The target was an HTH arsR-type domain-containing protein from Halobacteria.

Target sequence: MDAVGDDELLALLEDEYARAIIAELTTGPMSVSELCTACEMSDPTAYRRLDRLVAADLVAERQAVDPDGHHYKRYVATVEDVTVTFVDGTYDIAVTRSSQDPADRFTDLFEGLS

Starting nanobody, numbered sequentially rather than by an antibody scheme: QVQLVESGGGLVQPRGSLRLSCAASGFIAGIKFMSWYRQAPGKEREMVSTIRIKDNSTNYSDSVKGRFTISRDNAKNTVYLHMNSLKPEDTAVYYCNAWYPDGDPWGQGTQVTVSS

This is the structural model for those sequences.
């Protein structure tokens, strides 16, 4: 299997700002403003890491609408753990992510009708 | 669809206490987080407290730590915000929010006013 992105995964996990963002997002969904406050980082710093974290599927981005009708984005951690396994003269990186597949919930509902 | 209904807001004196309730209804099985946010006039909405449904772990903003407590009653599908030692700067509309993969609905908001 092609491991395109293993280097990027490792670079993100080495990055203190990226780790701080992931850690905060395990406590609940957050906007960029909330992350900047919680992690004590600037807007540009947060945006650069969030773009990469979303591209790596370690964090998910959601568009939301507040009670006043204003659009904003919130982020959540999708990563639960990362495992590095050394075997056969190389290594593999495996990422475990949260699973909330609406199709699985829909299927369970229909199968309960028997 | 999850529906959220807040209650318990009102006028309270400084150092007073208040309990907000957020009742959740609909297809609530998929909710992962329930949160309280607040928005004062002319200010951005801010997170106050969040509870993670799978293990009831809690998180608080620094401005309310030690004064506010979030709790959950599974039997009633209700989340509470117990507010103690209230200050005038706690005056805001308080909103309940739920997060699940398919959405993050908001309640209508309940006004809390701490008189000076």
């Amino acid at each position: 299997m092609d491991a395109v992105g293993d280097d990027e995964l490792l670079a993100l996990l080495e990055d203190e700002y990226a780790r701080a963002i992931i850690a905060e997002l395990t406590t609940g969904p957050m906007s960029v403003s909330e992350l900047c406050t919680a992690c004590e980082m600037s807007d540009p710093t947060a945006y650069r890491r969030l773009d990469r974290l979303v591209a790596a599927d370690l964090v998910a981005e959601r568009q939301a609408v507040d009670p006043d009708g204003h659009h904003y984005k919130r982020y959540v951690a999708t990563v639960e753990d990362v495992t590095v396994t050394f075997v056969d003269g190389t290594y593999d990186i495996a990422v475990t992510r949260s699973s909330q597949d609406p199709a699985d919930r829909f299927t369970d509902l229909f199968e309960g009708l028997s | 669809q999850v529906q959220l209904v807040e209650s318990g807001g009102g006028l309270v004196q400084p150092r007073g206490s208040l309990r907000l309730s957020c009742a959740a209804s609909g297809f609530i099985a998929g909710i992962k987080f329930m949160s309280w946010y607040r928005q004062a006039p002319g200010k951005e909405r801010e997170m106050v407290s969040t509870i993670r449904i799978k293990d009831n772990s809690t998180n608080y903003s620094d401005s309310v730590k030690g004064r506010f407590t979030i709790s959950r009653d599974n039997a009633k599908n209700t989340v509470y915000l117990h507010m103690n030692s209230l200050k005038p700067e706690d005056t805001a509309v308080y909103y309940c929010n739920a997060w699940y993969p398919d959405g993050d609905p908001w309640g209508q908001g309940t006004q809390v006013t701490v008189s000076s």

All structures and binding effects described here were predicted by computation, not measured.

The first mutant, T50S in CDR2, had lower predicted affinity than the starting nanobody, which remained the parent. Serine kept the hydroxyl and dropped a methyl group, but neither design could be placed reliably on the target, so no contact explained the loss.

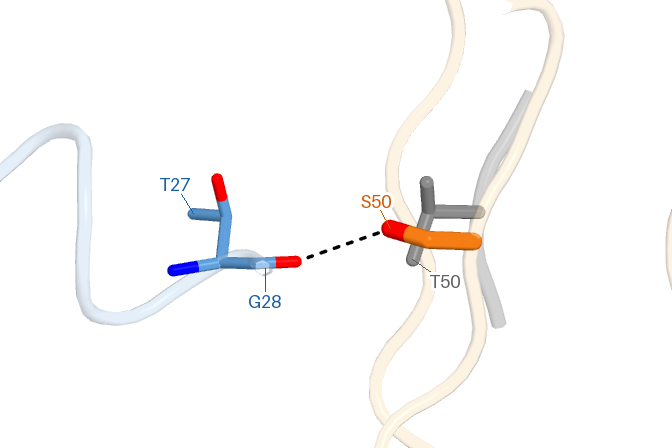
T50S beside target Thr27 and Gly28, with the old side chain in gray, the new one in orange and target residues in blue. Only one of the repeated predictions is pictured each time, with dashes for its possible hydrogen bonds; a bond that most other predictions lack is treated as absent in the text.

F33Y, in CDR1, was predicted to weaken binding. It added a hydroxyl to the aromatic ring, and with the binding mode uncertain before and after, the cause stayed open.

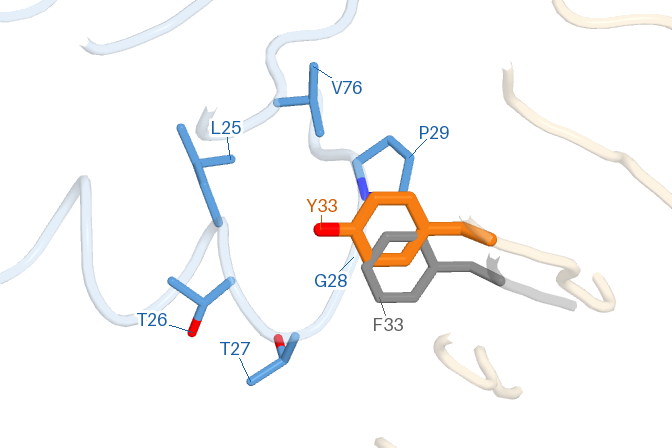
F33Y with target Leu25 through Pro29 and Val76.

With F33L, computed binding went down. A branched aliphatic side chain replaced the ring, and the nanobody still had no well-defined position on the target.

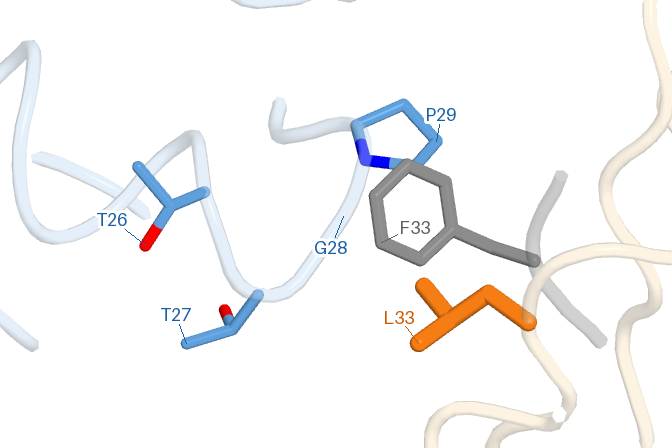
F33L with target Thr26, Thr27, Gly28 and Pro29.

D102Y, in CDR3, was predicted to be deleterious. It exchanged a negative charge for a large aromatic group, but neither complex was dependable enough to show why that mattered.

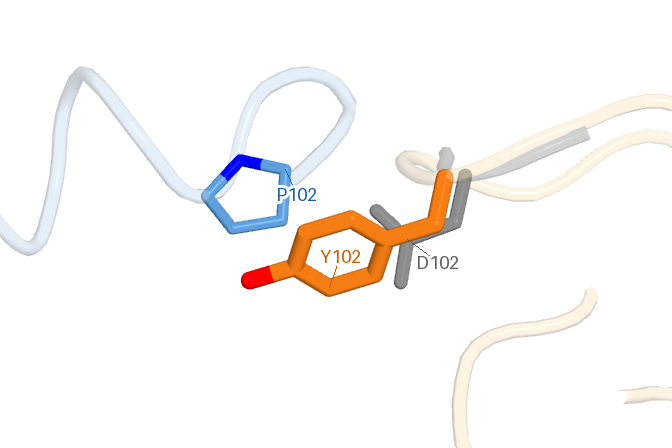
D102Y with target Pro102.

The D104S mutant was expected to be a weaker binder. Another CDR3 carboxylate was removed, this time for a small hydroxyl, again without trustworthy contacts to compare.

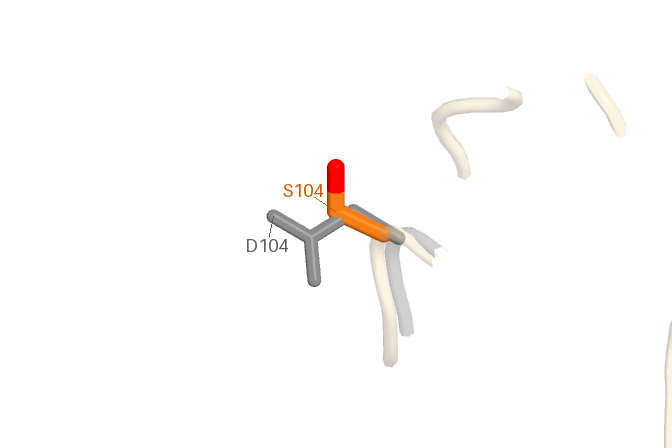
D104S, with the old binder laid onto the new pose and no target residue near enough to draw.

Y100S was predicted to strengthen binding and became the new parent. The nanobody now took up a defined position, with a backbone hydrogen bond from Ser100 in CDR3 to target Arg62. Because that bond did not use the serine hydroxyl, the gain may have come from removing a bulky ring and letting the loop settle against the target.

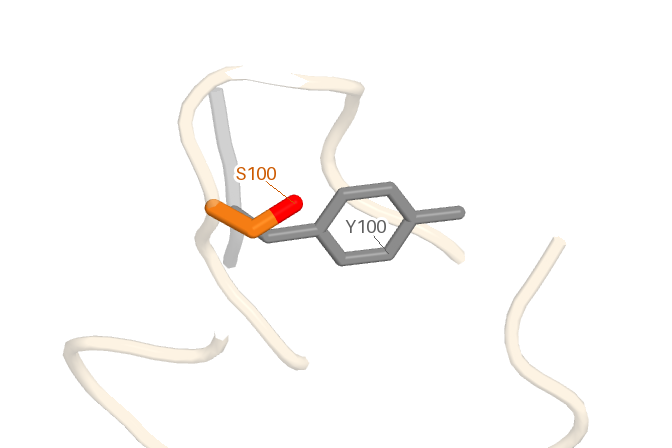
Y100S, with no target residue close enough to be shown.

Predicted affinity was far lower with R52F. In the parent, Arg52 of CDR2 formed a hydrogen bond to the backbone of target Thr26. A phenylalanine side chain has no donor for such a bond, which may be why the mutant lacked a reliable placement.

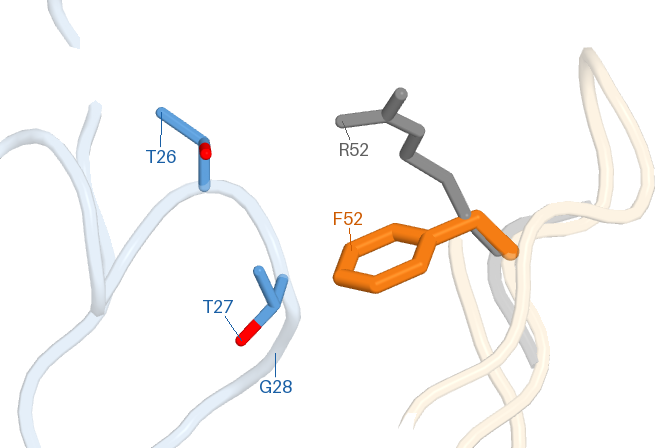
R52F laid onto the parent's pose, with target Thr26, Thr27 and Gly28.

D104L sent computed binding sharply down. The binder's Asp104 had formed a salt bridge with target Arg74, and with leucine the binding mode became uncertain. A hydrocarbon of similar size was apparently no substitute for a carboxylate facing this positive charge.

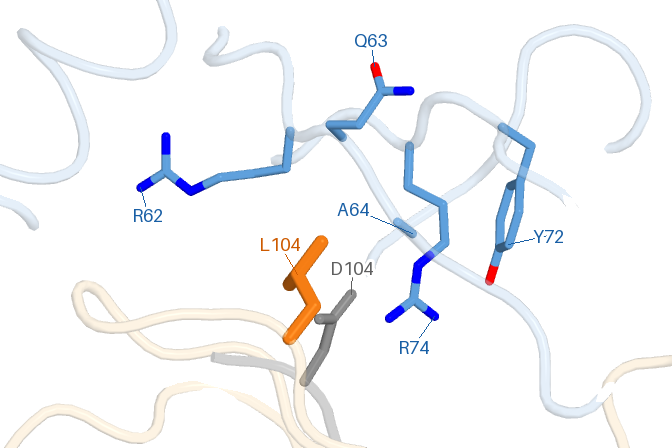
D104L with target Arg62, Gln63, Ala64, Tyr72 and Arg74.

G103W, in CDR3, was predicted to be strongly deleterious. The backbone of Gly103 had been hydrogen-bonded to target Arg62, whereas the tryptophan mutant gave no dependable complex. The loop may have been unable to accommodate the large indole while holding that bond.

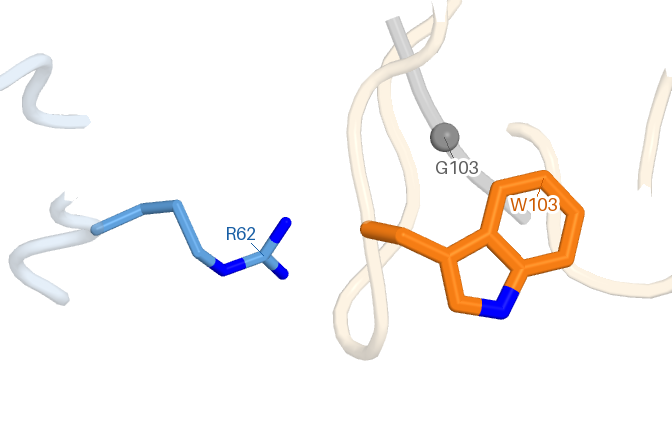
G103W next to target Arg62.

P101R had higher predicted affinity and was carried forward alongside Y100S. Pro101 in CDR3 had made a backbone hydrogen bond to target Arg62, while Arg101 instead lay against target Arg105. That brought like charges together, so the contacts did not readily explain the gain. Releasing the backbone from proline's constraint may have helped.

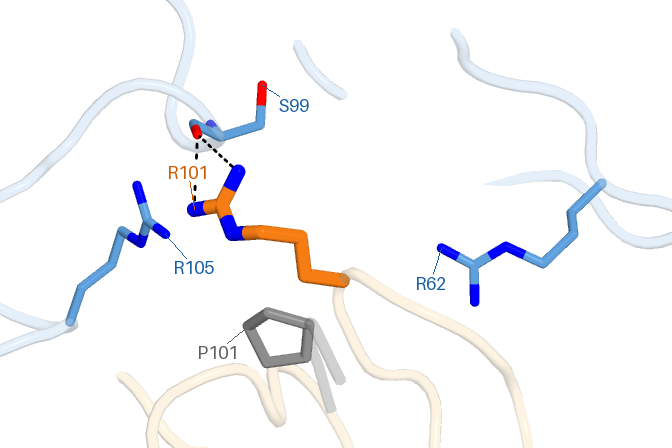
P101R with target Arg62, Ser99 and Arg105.

Computed binding went up with G103Y, and this mutant became the parent. Tyr103 kept the backbone hydrogen bond to target Arg62 that glycine had made, with no new side-chain contact to account for the improvement. The position could therefore hold an aromatic ring. Tryptophan had been tried before P101R, however, so the contrast could reflect either ring size or the altered loop.

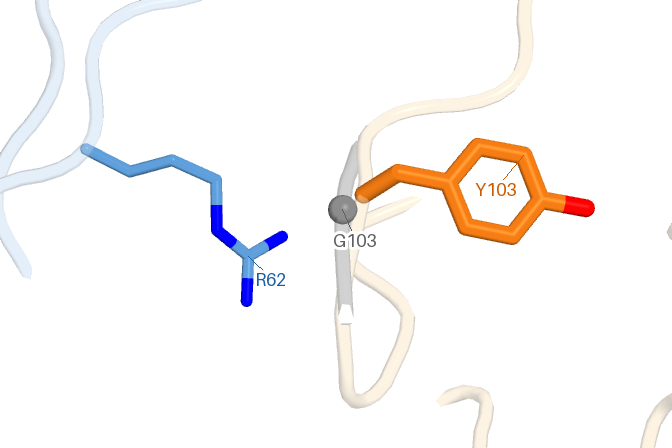
G103Y next to target Arg62.

N56G, in CDR2, was predicted to be neutral and was not kept. Neither asparagine nor glycine made a lasting contact with the target, consistent with a position that contributed little to the interface.

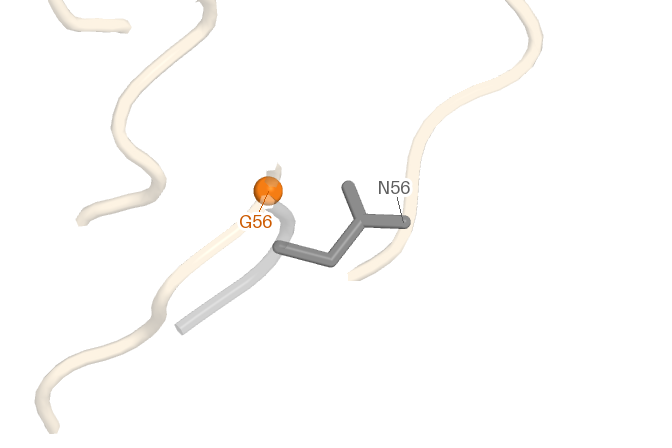
N56G, with no target residue within drawing distance.

R52I was expected to give a much weaker binder. The hydrogen bond to the backbone of target Thr26 gave way to a glancing contact. Elsewhere, binder Trp106 lost its contact with target Asp66, while binder Arg101 gained a hydrogen bond to the backbone of target Asp104. Together with R52F, this suggested that position 52 needed arginine's reach and hydrogen-bond donors, which hydrophobic bulk could not supply.

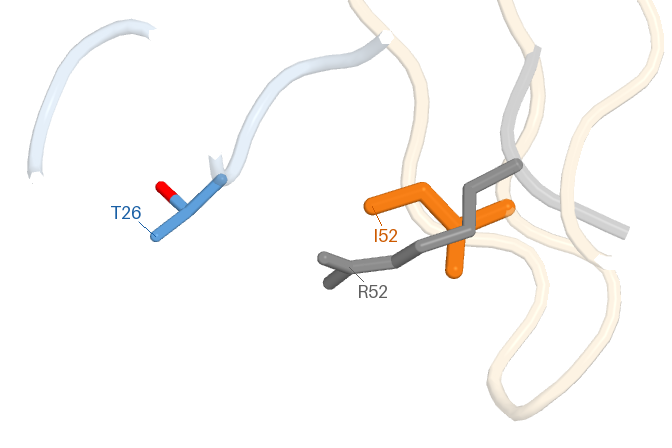
R52I with target Thr26.

N97L, at the base of CDR3, was predicted to weaken binding greatly. Asn97 had been hydrogen-bonded to target Arg74, and the leucine mutant could not be positioned with confidence. Leucine is close in size but cannot accept a hydrogen bond, so it probably left the arginine short of a polar partner.

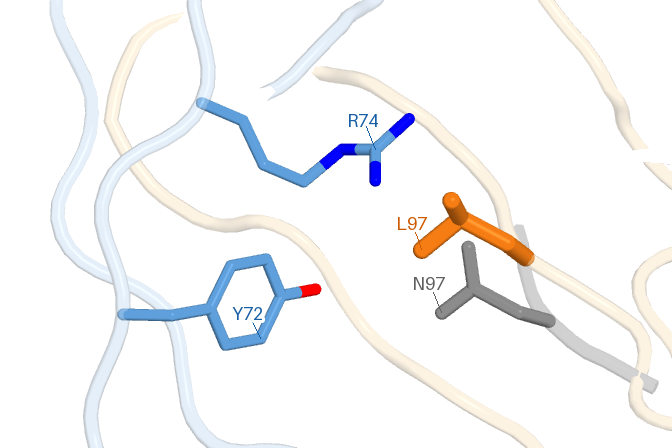
N97L with target Tyr72 and Arg74.

F33L was tried again, now on the parent with the remodelled CDR3, and predicted affinity was far lower. Phe33 had rested against target Thr27, Gly28 and Pro29, but with leucine the complex was poorly defined. A flat ring can cover the exposed backbone of a glycine and the face of a proline, a fit that leucine probably could not reproduce.

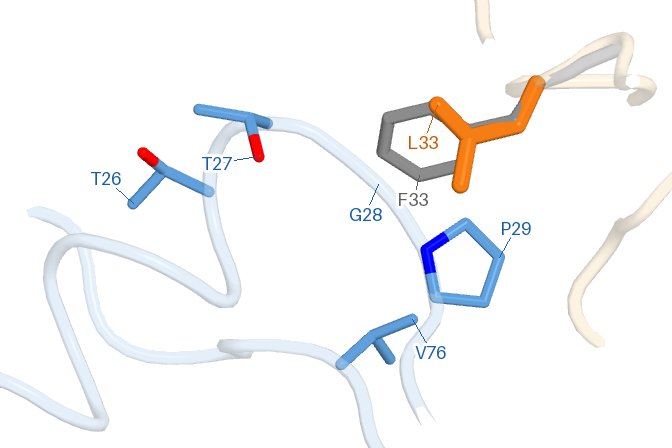
F33L laid onto the parent's pose, with target Thr26 through Pro29 and Val76.

With K32N in CDR1, computed binding fell steeply. Lys32 had only grazed target Ser99, and asparagine made no persistent contact. So small a change at the interface did not explain so large a loss, although an effect on charge or on the loop carrying Phe33 was possible.

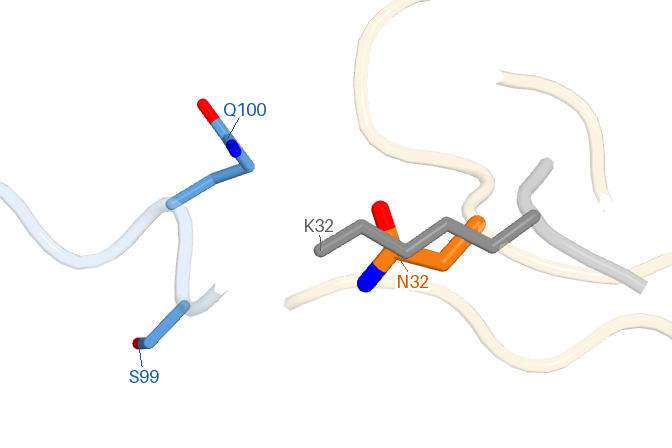
K32N with target Ser99 and Gln100.

N97D was predicted to be highly deleterious. The hydrogen bond to target Arg74 became a salt bridge, which on its own looked favorable. That arginine was already paired with binder Asp104, however, and a second carboxylate may have cost more in repulsion and lost hydration than it returned. With N97L, this pointed to a need for a polar but uncharged side chain.

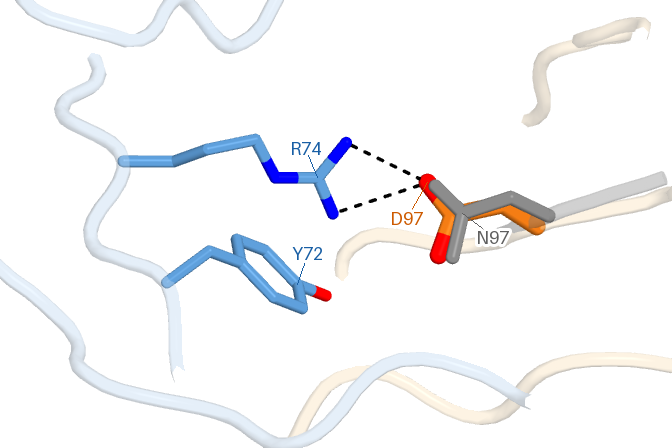
N97D with target Tyr72 and Arg74.

The F33V mutant was expected to be a far weaker binder. The ring that had covered target Thr27 through Pro29 was gone, and no reliable binding mode emerged. Valine, shorter even than leucine, presumably offered too little surface to this loop.

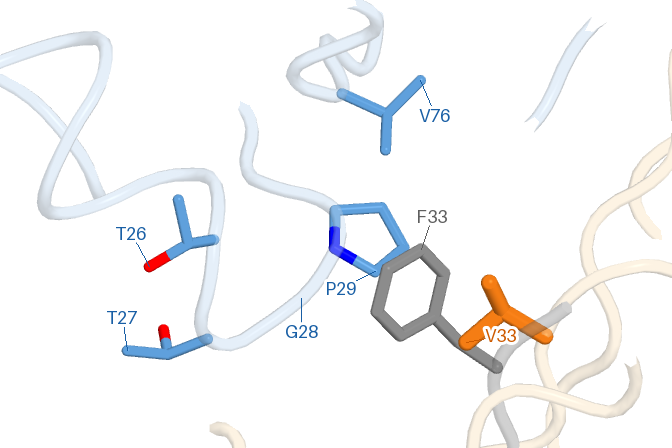
F33V with target Thr26 through Pro29 and Val76.

F33Q lowered predicted affinity by a wide margin. A flexible polar side chain replaced the ring at the same target loop, and the nanobody's placement again became uncertain. Every substitution tried here had done worse, suggesting a specific fit for phenylalanine, although tyrosine was tested only on the starting nanobody.

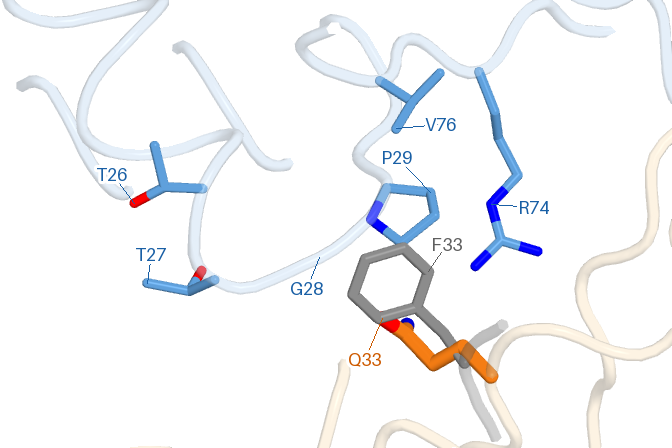
F33Q with target Thr26 through Pro29, Arg74 and Val76.

The best design overall was Y100S + P101R + G103Y. Its predicted affinity was far higher than that of the starting nanobody, and its interface was modelled with moderate confidence.

Final sequence: QVQLVESGGGLVQPRGSLRLSCAASGFIAGIKFMSWYRQAPGKEREMVSTIRIKDNSTNYSDSVKGRFTISRDNAKNTVYLHMNSLKPEDTAVYYCNAWSRDYDPWGQGTQVTVSS

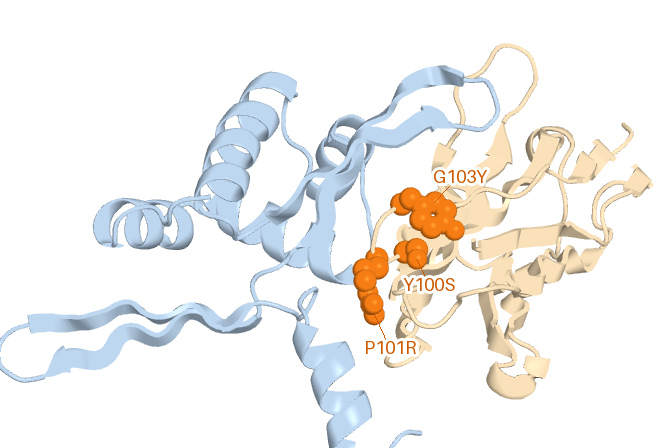
The whole final complex, with the target in pale blue, the binder in pale orange and the side chains of Y100S + P101R + G103Y as orange spheres.

The predictions favored a binder that met target Arg62 and Arg74 with a particular mix of polar and aromatic groups. An acid at binder position 104 formed salt bridges with both and a hydrogen bond with target Tyr72. Uncharged Asn97 and framework Tyr37 were hydrogen-bonded to target Arg74, while binder Trp99 lay against both arginines and target Pro29 and Val76. Binder Ser100, Arg101 and Tyr103 all bonded to target Arg62 through their backbones in the final model, so their benefit probably lay in shaping CDR3.

At the target loop from Thr26 to Pro29, the preferred partners were a phenyl ring at binder position 33 and an arginine at 52 that reached the target backbone, with binder Asn59 hydrogen-bonded to target Thr27. The framework engaged the target loop from Asp66 to Asp68: binder Arg45 paired with both aspartates, and binder Tyr95 and Trp106 rested against target Pro67. These framework positions, like Tyr37, Asn59 and Trp99, were never mutated, so their roles were inferred from contacts alone.

The predictions disfavored aliphatic or polar replacements for binder Phe33, hydrophobic residues in place of Arg52, Asn97 or Asp104, an added negative charge at 97, and asparagine in place of Lys32. Within CDR3, small serine was preferred to tyrosine at 100, and tryptophan at 103 was disfavored in the one background where it was tried.